Substitutions in a nanobody designed against an MmcQ/YjbR family protein

The target is an MmcQ/YjbR family DNA-binding protein from Rhizobiaceae.

Target sequence: MLLARLQRLAEDLPGVETGTSYGTPALKVAGKLFLRIKDAQTLVLMAPMDEKERLIEMAPGIYYETDHYKGWPALLVRAAAIDDAELRHRMAEAWRFKAPAKLRKLT

Starting nanobody, numbered sequentially along the chain: EVQLVESGGGLVQPGRSLTLSCAASGFDVSSYAMGWYRQAPGKQRELVAAIWGQFTEYADSVKGRFTISRDNAKNSIYLQMNSLRPEDTALYYCAANIRFKRREAYWGQGTQVTVSS

In silico complex, binder last:
Amino acid sequence: MLLARLQRLAEDLPGVETGTSYGTPALKVAGKLFLRIKDAQTLVLMAPMDEKERLIEMAPGIYYETDHYKGWPALLVRAAAIDDAELRHRMAEAWRFKAPAKLRKLT
Amino acid sequence: EVQLVESGGGLVQPGRSLTLSCAASGFDVSSYAMGWYRQAPGKQRELVAAIWGQFTEYADSVKGRFTISRDNAKNSIYLQMNSLRPEDTALYYCAANIRFKRREAYWGQGTQVTVSS
Repeated sequence: MLLARLQRLAEDLPGVETGTSYGTPALKVAGKLFLRIKDAQTLVLMAPMDEKERLIEMAPGIYYETDHYKGWPALLVRAAAIDDAELRHRMAEAWRFKAPAKLRKLT
Repeated sequence: EVQLVESGGGLVQPGRSLTLSCAASGFDVSSYAMGWYRQAPGKQRELVAAIWGQFTEYADSVKGRFTISRDNAKNSIYLQMNSLRPEDTALYYCAANIRFKRREAYWGQGTQVTVSS
């Protein structure tokens, strides 16, 4: 189950709260969205533009963007294609991109 | 104060149905990830159904038989359990994932479901 998978992978991230964004599930830190469940197959993760571009180039079977997200620091991820170790890392980086400095110091 | 109160458990024959209810107070059920978990004797507690915004999800063992729903006016979630099997026998818990982490979830007291001939 995707909820249980995301809970396990976010276990060590401070200050993660549930919410919604555009009617879909969202994870937030200090009120800022870092992950959204677009649908059962698709996650949206926040990432800096240069990191997003590298990931899409290196692994287009996992990472992509649509026209809606062009020019935005948000990356679409195929949930079934990404393994847990890589998804854990990407979630931590998305969290770090949005987390305030005081929370980042706890990691 | 956050509280979750489950009800609707009981003893039923295989193939029958039950509806579990979870009444919440101290928060809005529409705002957070909510779930039904179950724990059979000697086993770990497992997530069987989740509701989060418009997203619902089911464990493979219950998919097509169980339905999770939410009634915002009653601040409650439900689990409709159809075609019950002996392996569905467990203590069923409602949980609220306000802070997302499982160890920080709020839990009800549980309601027993026993499926036996």

All structures and effects on binding described here are computed predictions, not measurements.

The first variant carries Glu57Leu in CDR2. In the starting design, our first baseline, Glu57 rests against target Met1 and Leu2 and hydrogen bonds to the backbone of Leu2 and Leu3. As a result of the substitution, predicted affinity falls sharply, and the binder can no longer be placed with confidence. Target Leu2 and Leu3 begin a helix, where exposed backbone NH groups suit a carboxylate. Glutamate probably caps this helix, which a leucine side chain cannot do.

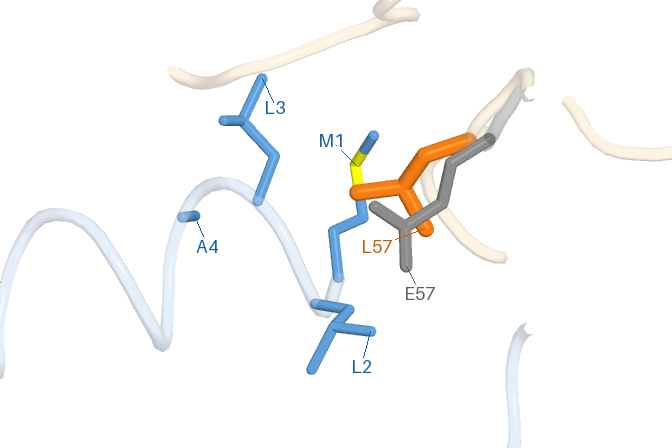
Glu57Leu laid onto the baseline pose, with the old side chain gray, the new one orange, and target Met1, Leu2, Leu3 and Ala4 blue. Dashes in these pictures mark polar contacts in a single prediction; some don't hold up in repeat predictions, and the text doesn't count them.

Tyr32Asn replaces a CDR1 ring that lies against target Thr18. If it is engineered into this binder, the target is expected to find it a tighter partner. Asn32 hydrogen bonds to Thr18, and binder Gln54 gains contact with target Gly23. A small amide may suit the threonine hydroxyl better than a bulky ring does. This variant becomes the baseline.

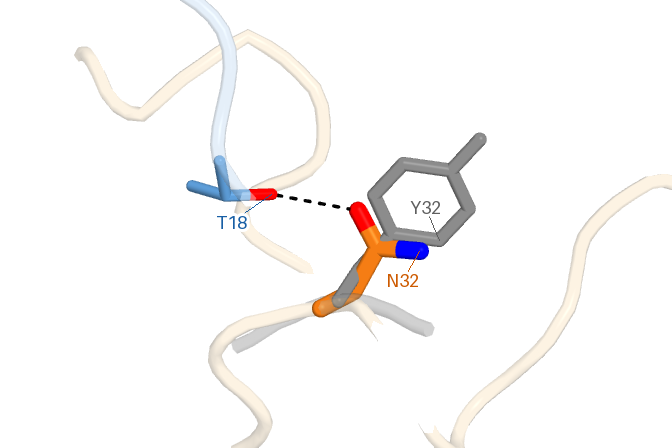
Tyr32Asn beside target Thr18.

Now take Phe55Tyr, Tyr58Thr and Asn97Asp together. Phe55 contacts target Leu2, Pro25, Ile37 and Ala40, Tyr58 only grazes target Met1, and Asn97 hydrogen bonds to target Gln7 and, through its backbone, to Thr18. In this variant, the modelled bond with the target is about as strong as in the baseline, which is kept. Tyr55 covers nearly the same patch, Thr58 remains peripheral, and Asp97 retains only the bond to Gln7. Binder Phe100 also loses some contacts, but the similar shapes at positions 55 and 97 may limit the disturbance.

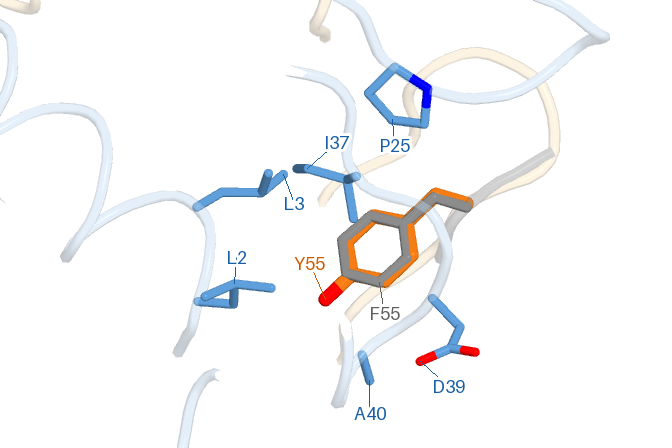
Phe55Tyr among target Leu2, Leu3, Pro25, Ile37, Asp39 and Ala40.

Ala105Tyr enlarges a CDR3 residue that has no lasting contact with the target. With this substitution, predicted affinity roughly holds, and the baseline keeps alanine. Tyr105 lies against target Gln7 and hydrogen bonds to it, but the backbones of binder Asn97 and Phe100 lose their bonds to target Thr18 and Gln7, respectively. Gains and losses along the loop may cancel.

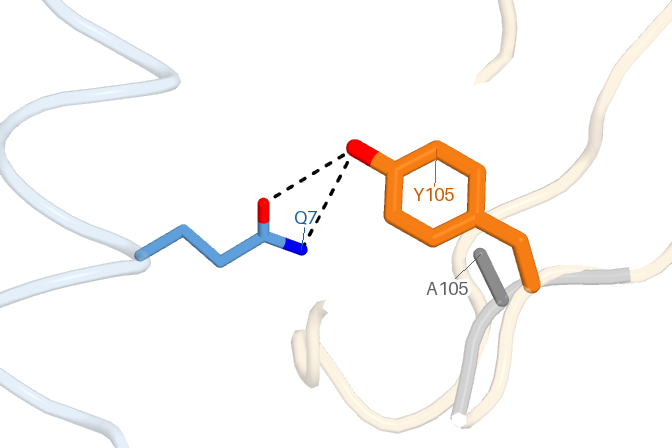
Ala105Tyr beside target Gln7.

Gly53Leu adds a side chain where CDR2 just brushes target Thr20 and Gly23. With leucine built in, the target is predicted to find the binder a looser partner, so glycine stays. Leu53 reaches target Thr20, Thr24 and Pro25, but its neighbors Trp52 and Gln54 lose their hydrogen bonds to the target backbone at Gly19 and Gly23. The added bulk probably props the loop away from the surface, costing more than the new packing returns.

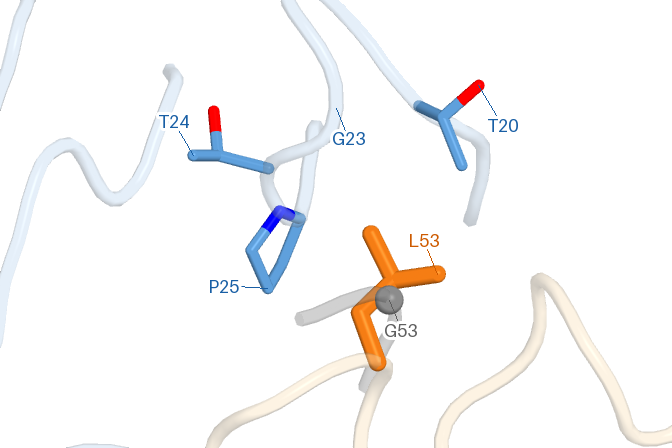
Gly53Leu with target Thr20, Gly23, Thr24 and Pro25.

The next variant combines Trp52Phe, Glu57Asp and Phe100Tyr. Trp52 contacts target Leu3, Thr18, Pro25, Ala26, Leu27 and Ile37 and bonds to Gly19. Binder Glu57 holds the start of the target helix, while Phe100 sits among target Leu3, Leu6, Gln7, Ala10, Val16, Thr18 and Leu27. In this variant, computed binding is far weaker than in the baseline, and it is dropped. No reliable pose emerges, and no single substitution can be blamed. Each looks conservative but has a plausible cost: phenylalanine lacks the indole NH, aspartate has a shorter reach, and tyrosine brings a hydroxyl into a largely nonpolar site.

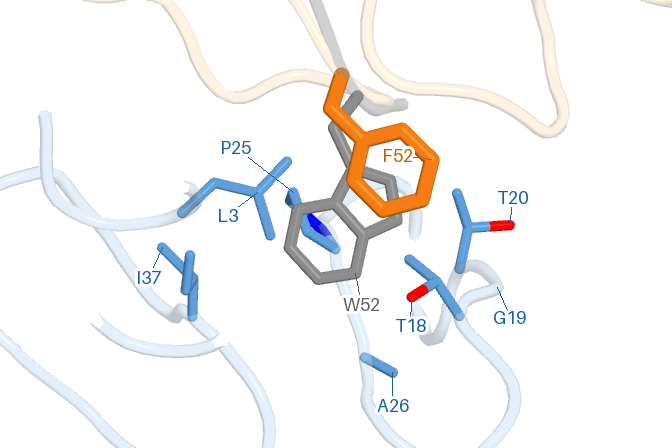
Trp52Phe with target Leu3, Thr18, Gly19, Pro25, Ala26 and Ile37.

Consider Ser31Glu, Ile98Phe and Arg103Gln. Ser31 skims target Thr18, Gly19 and Thr20, Ile98 bonds to target Thr18 through its backbone, and Arg103 hardly reaches target Glu11. As a result of the three substitutions, predicted affinity increases, and all enter the baseline. Glu31 hydrogen bonds to target Thr20, Phe98 preserves the backbone bonds, and Gln103 makes no consistent contact. The longer reach of glutamate may help, although its effect is not isolated. Binder Asn32 loses its bond to Thr18, so that bond appears dispensable here.

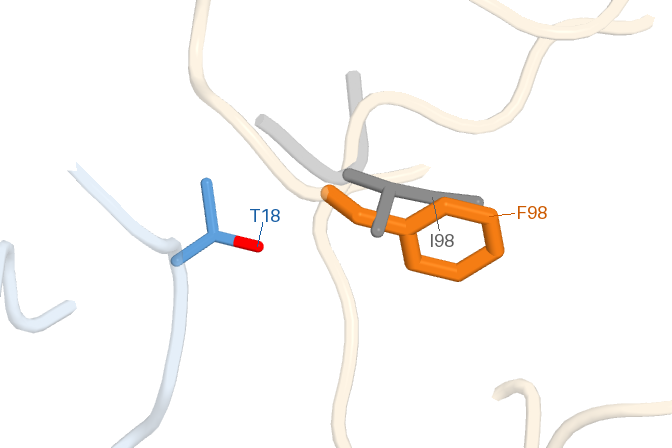
Ile98Phe beside target Thr18.

Gln54His, Asn97Tyr and Arg102Thr come as a set. Gln54 lies on target Gly23, bonded backbone to backbone, the Asn97 backbone bonds to target Thr18, and Arg102 lightly touches target Gln7. If the set is engineered in, the target is expected to find the binder a much looser partner, so the baseline stands. Both backbone bonds survive, and Tyr97 and Thr102 settle against Gln7. Binder Lys101 loses a bond to the backbone of target Leu13, but the contacts do not readily explain so large a drop.

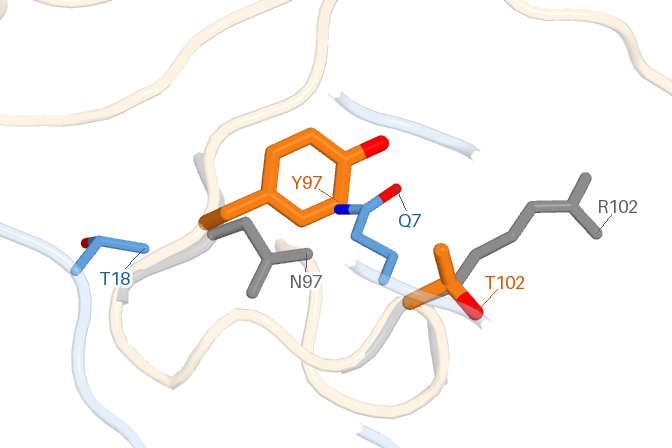
Asn97Tyr and Arg102Thr with target Gln7 and Thr18.

Glu57Val puts a short, branched side chain in place of the glutamate bonded to target Leu2 and Leu3. In this variant, the predicted bond with the target is far weaker than in the baseline, and glutamate is retained. The complex has no dependable pose. The likely reason is that valine, like leucine, offers no acceptor for the backbone NH groups.

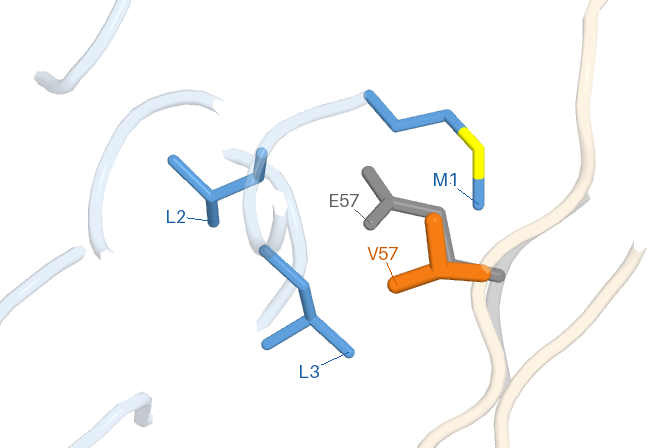
Glu57Val laid onto the baseline pose near target Met1, Leu2 and Leu3.

Phe100Leu removes the CDR3 ring that now contacts target Leu6, Gln7, Ala10, Thr18 and Leu27. As a result, computed affinity decreases, and phenylalanine stays. Leu100 occupies much the same site, trading target Ala10 for Val16, and its backbone even gains hydrogen bonds to Gln7 and Val16. The broad ring probably fills the space between the target's helix and strands more completely.

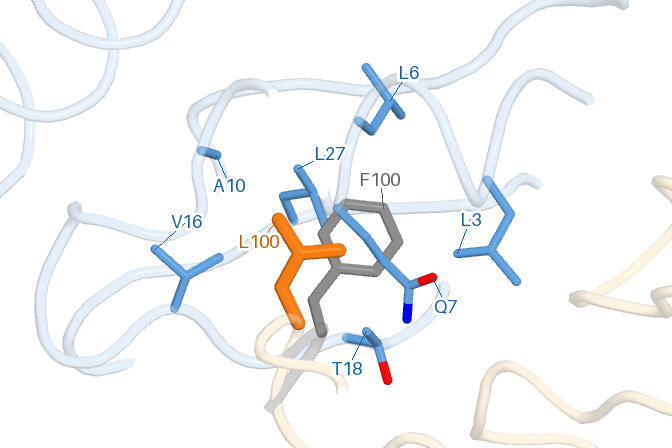
Phe100Leu among target Leu6, Gln7, Ala10, Val16, Thr18 and Leu27.

Tyr58His alters a CDR2 residue in glancing contact with target Met1. If histidine is placed here, the target is predicted to find the binder an essentially unchanged partner, and the baseline is kept. His58 has the same marginal contact, which suggests that this side chain contributes little.

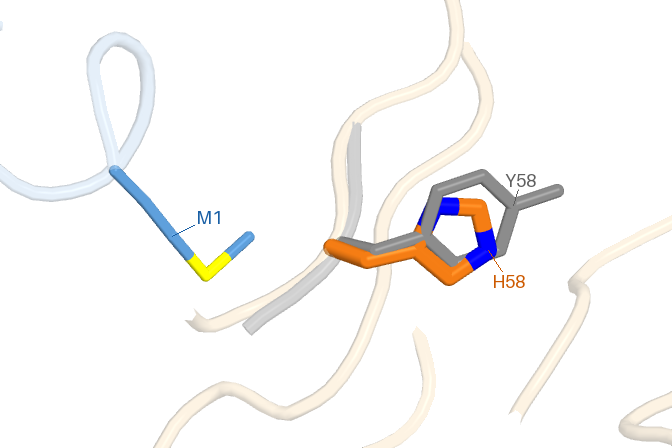
Tyr58His beside target Met1.

Glu57Gln turns the carboxylate that bonds to target Leu2 and Leu3 into an amide. In this variant, modelled binding is far weaker than in the baseline, so it is set aside. Gln57 still lies against target Met1 and Leu2 and bonds to the Leu3 backbone, but the bond to Leu2 is gone. Because the size is nearly unchanged, the comparison suggests that the helix end favors a negative charge and a pair of acceptor oxygens.

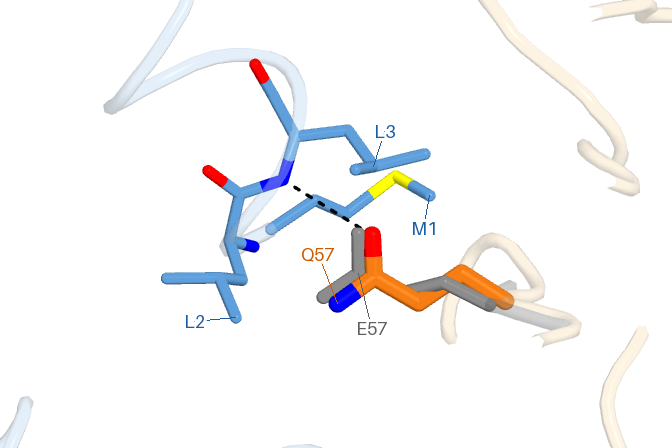
Glu57Gln with target Met1, Leu2 and Leu3.

Trp52Leu replaces the indole that spans target Leu3, Thr18, Pro25, Ala26 and Leu27 and bonds to the Gly19 backbone. As a result, predicted affinity drops steeply, and tryptophan remains. Leu52 reaches only target Leu3, Thr20 and Pro25 and makes no bond to Gly19. Binder Asn97 and Phe98 also lose their backbone bonds to target Thr18, so the tryptophan appears to help seat CDR3 as well as fill its own site.

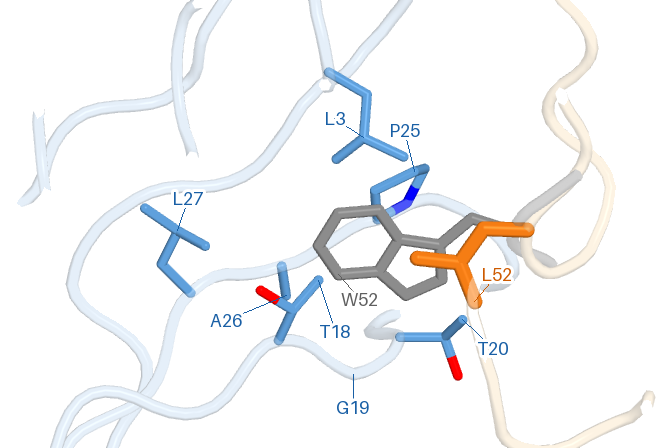
Trp52Leu with target Leu3, Thr18, Gly19, Thr20, Pro25, Ala26 and Leu27.

Ala105Tyr returns, now on the baseline containing Glu31, Phe98 and Gln103, where the alanine still makes no stable contact. With tyrosine engineered in, the target is expected to find the binder a tighter partner, and this becomes the baseline. Tyr105 again hydrogen bonds to target Gln7, and binder Arg102 rests against the same residue. This time binder Asn97 keeps its backbone bond to target Thr18, which may explain the different outcome. The value of a substitution can depend on the sequence around it.

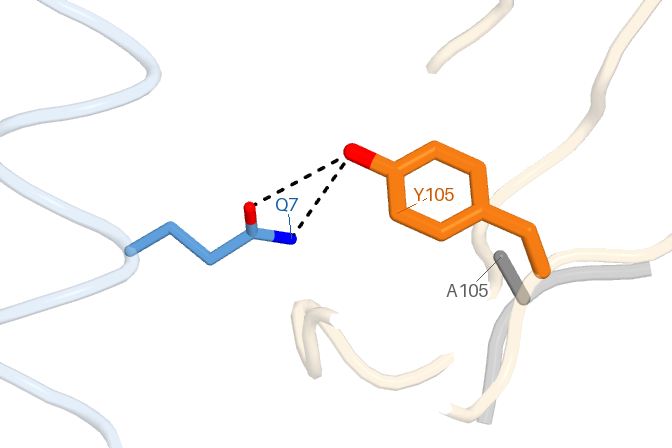
Ala105Tyr with target Gln7.

Gly53Asp places a carboxylate at the glycine that skirts target Thr20 and Gly23. In this variant, the computed bond with the target is far weaker than in the baseline, which keeps glycine. No trustworthy pose is found. Crowding is a likely cause, as with leucine, perhaps compounded by the cost of burying a charge.

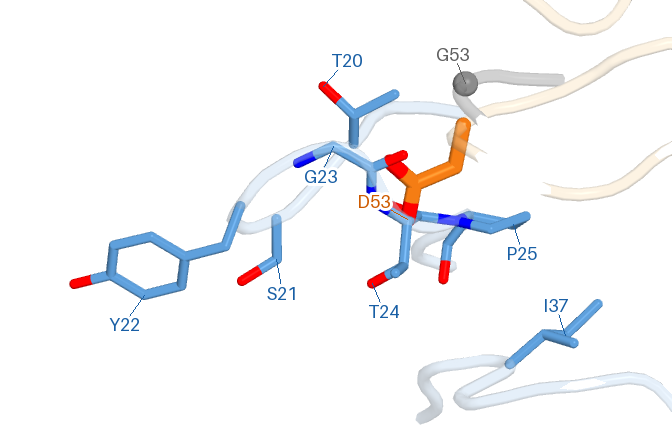
Gly53Asp laid onto the baseline pose near target Thr20 through Pro25 and Ile37.

Another variant joins Glu31Ser, Phe55Tyr and Glu57His. Glu31 bonds to target Thr20, Phe55 covers target Leu3, Pro25, Ile37 and Ala40, and Glu57 bonds to the start of the target helix. As a result of these substitutions, predicted affinity decreases greatly, and none is carried forward. The binder's placement becomes uncertain. Given the single substitutions at position 57, histidine is the leading suspect, though the other two may contribute.

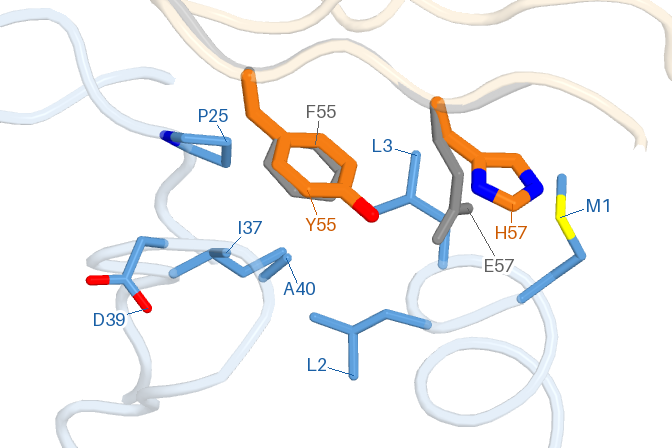
Phe55Tyr and Glu57His laid onto the baseline pose near target Met1, Leu2, Leu3, Pro25, Ile37 and Ala40.

Next come Asn32Val, Phe100Leu and Lys101Ser. Asn32 now only grazes target Thr18, Phe100 sits between the target's helix and strands, and Lys101 bonds to the target backbone at Ala10, Glu11 and Leu13. If all three are introduced, the target is predicted to find the binder a far looser partner, so the baseline is unchanged. Val32 stays marginal, Leu100 misses target Leu6 and Ala10, and Ser101 makes none of the lysine's bonds. Lysine's positive charge suits the carbonyls exposed where a helix ends, so its removal plausibly adds to the cost of Phe100Leu.

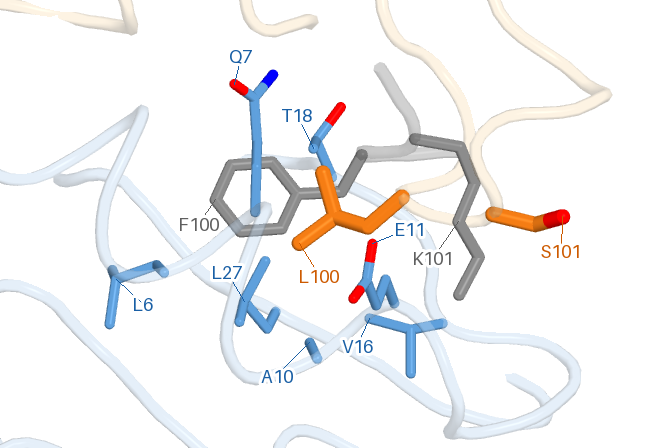
Phe100Leu and Lys101Ser with target Leu6, Gln7, Ala10, Glu11, Val16, Thr18 and Leu27.

Glu57Ile sets a branched hydrocarbon where glutamate contacts target Met1 and bonds to Leu2 and Leu3. In this variant, predicted binding is far weaker than in the baseline, and it is discarded. No convincing pose results, presumably because isoleucine cannot cap the helix either.

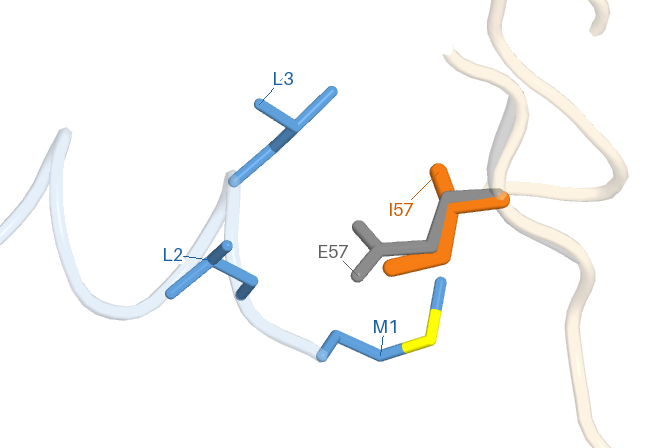
Glu57Ile laid onto the baseline pose near target Met1, Leu2 and Leu3.

The best design overall therefore carries Ser31Glu, Tyr32Asn, Ile98Phe, Arg103Gln and Ala105Tyr. It is predicted to bind far better than the starting nanobody, with a confidently modelled interface.

Final sequence: EVQLVESGGGLVQPGRSLTLSCAASGFDVSENAMGWYRQAPGKQRELVAAIWGQFTEYADSVKGRFTISRDNAKNSIYLQMNSLRPEDTALYYCAANFRFKRQEYYWGQGTQVTVSS

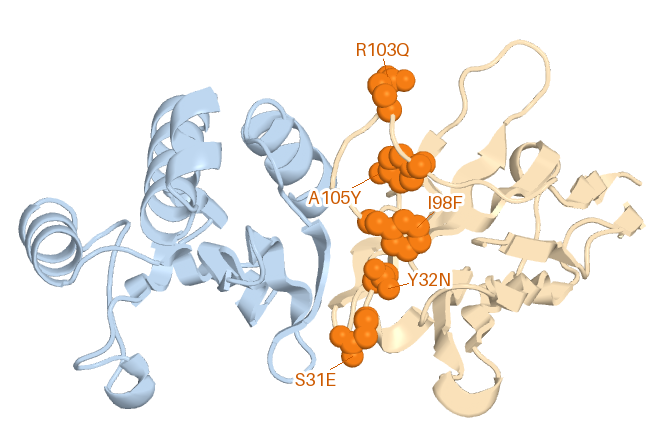
The whole final complex, with the target pale blue, the binder pale orange and the side chains that differ from the start as orange spheres.

For this target, the predictions favor a binder with an aromatic center and a complementary charge at each end of the target's first helix. Binder Trp52, Phe55 and Phe100 cover the largely nonpolar surface around target Leu3, Leu6, Pro25, Leu27 and Ile37. Binder Glu57 meets the start of the helix and Lys101 its end, although the evidence for lysine comes only from a combined variant. Glycine at binder position 53 seems to allow close approach, while the backbones at 54, 97 and 98 bond to target Gly23 and Thr18.

At the rim, the predictions favor asparagine over tyrosine at binder position 32, Glu31 in company with Phe98 and Gln103, and, in that setting, Tyr105 reaching target Gln7. Binder position 58 appears tolerant. They argue against replacing Glu57, even with glutamine, against exchanging the rings at 52 or 100 for leucine, and against adding bulk or charge at 53.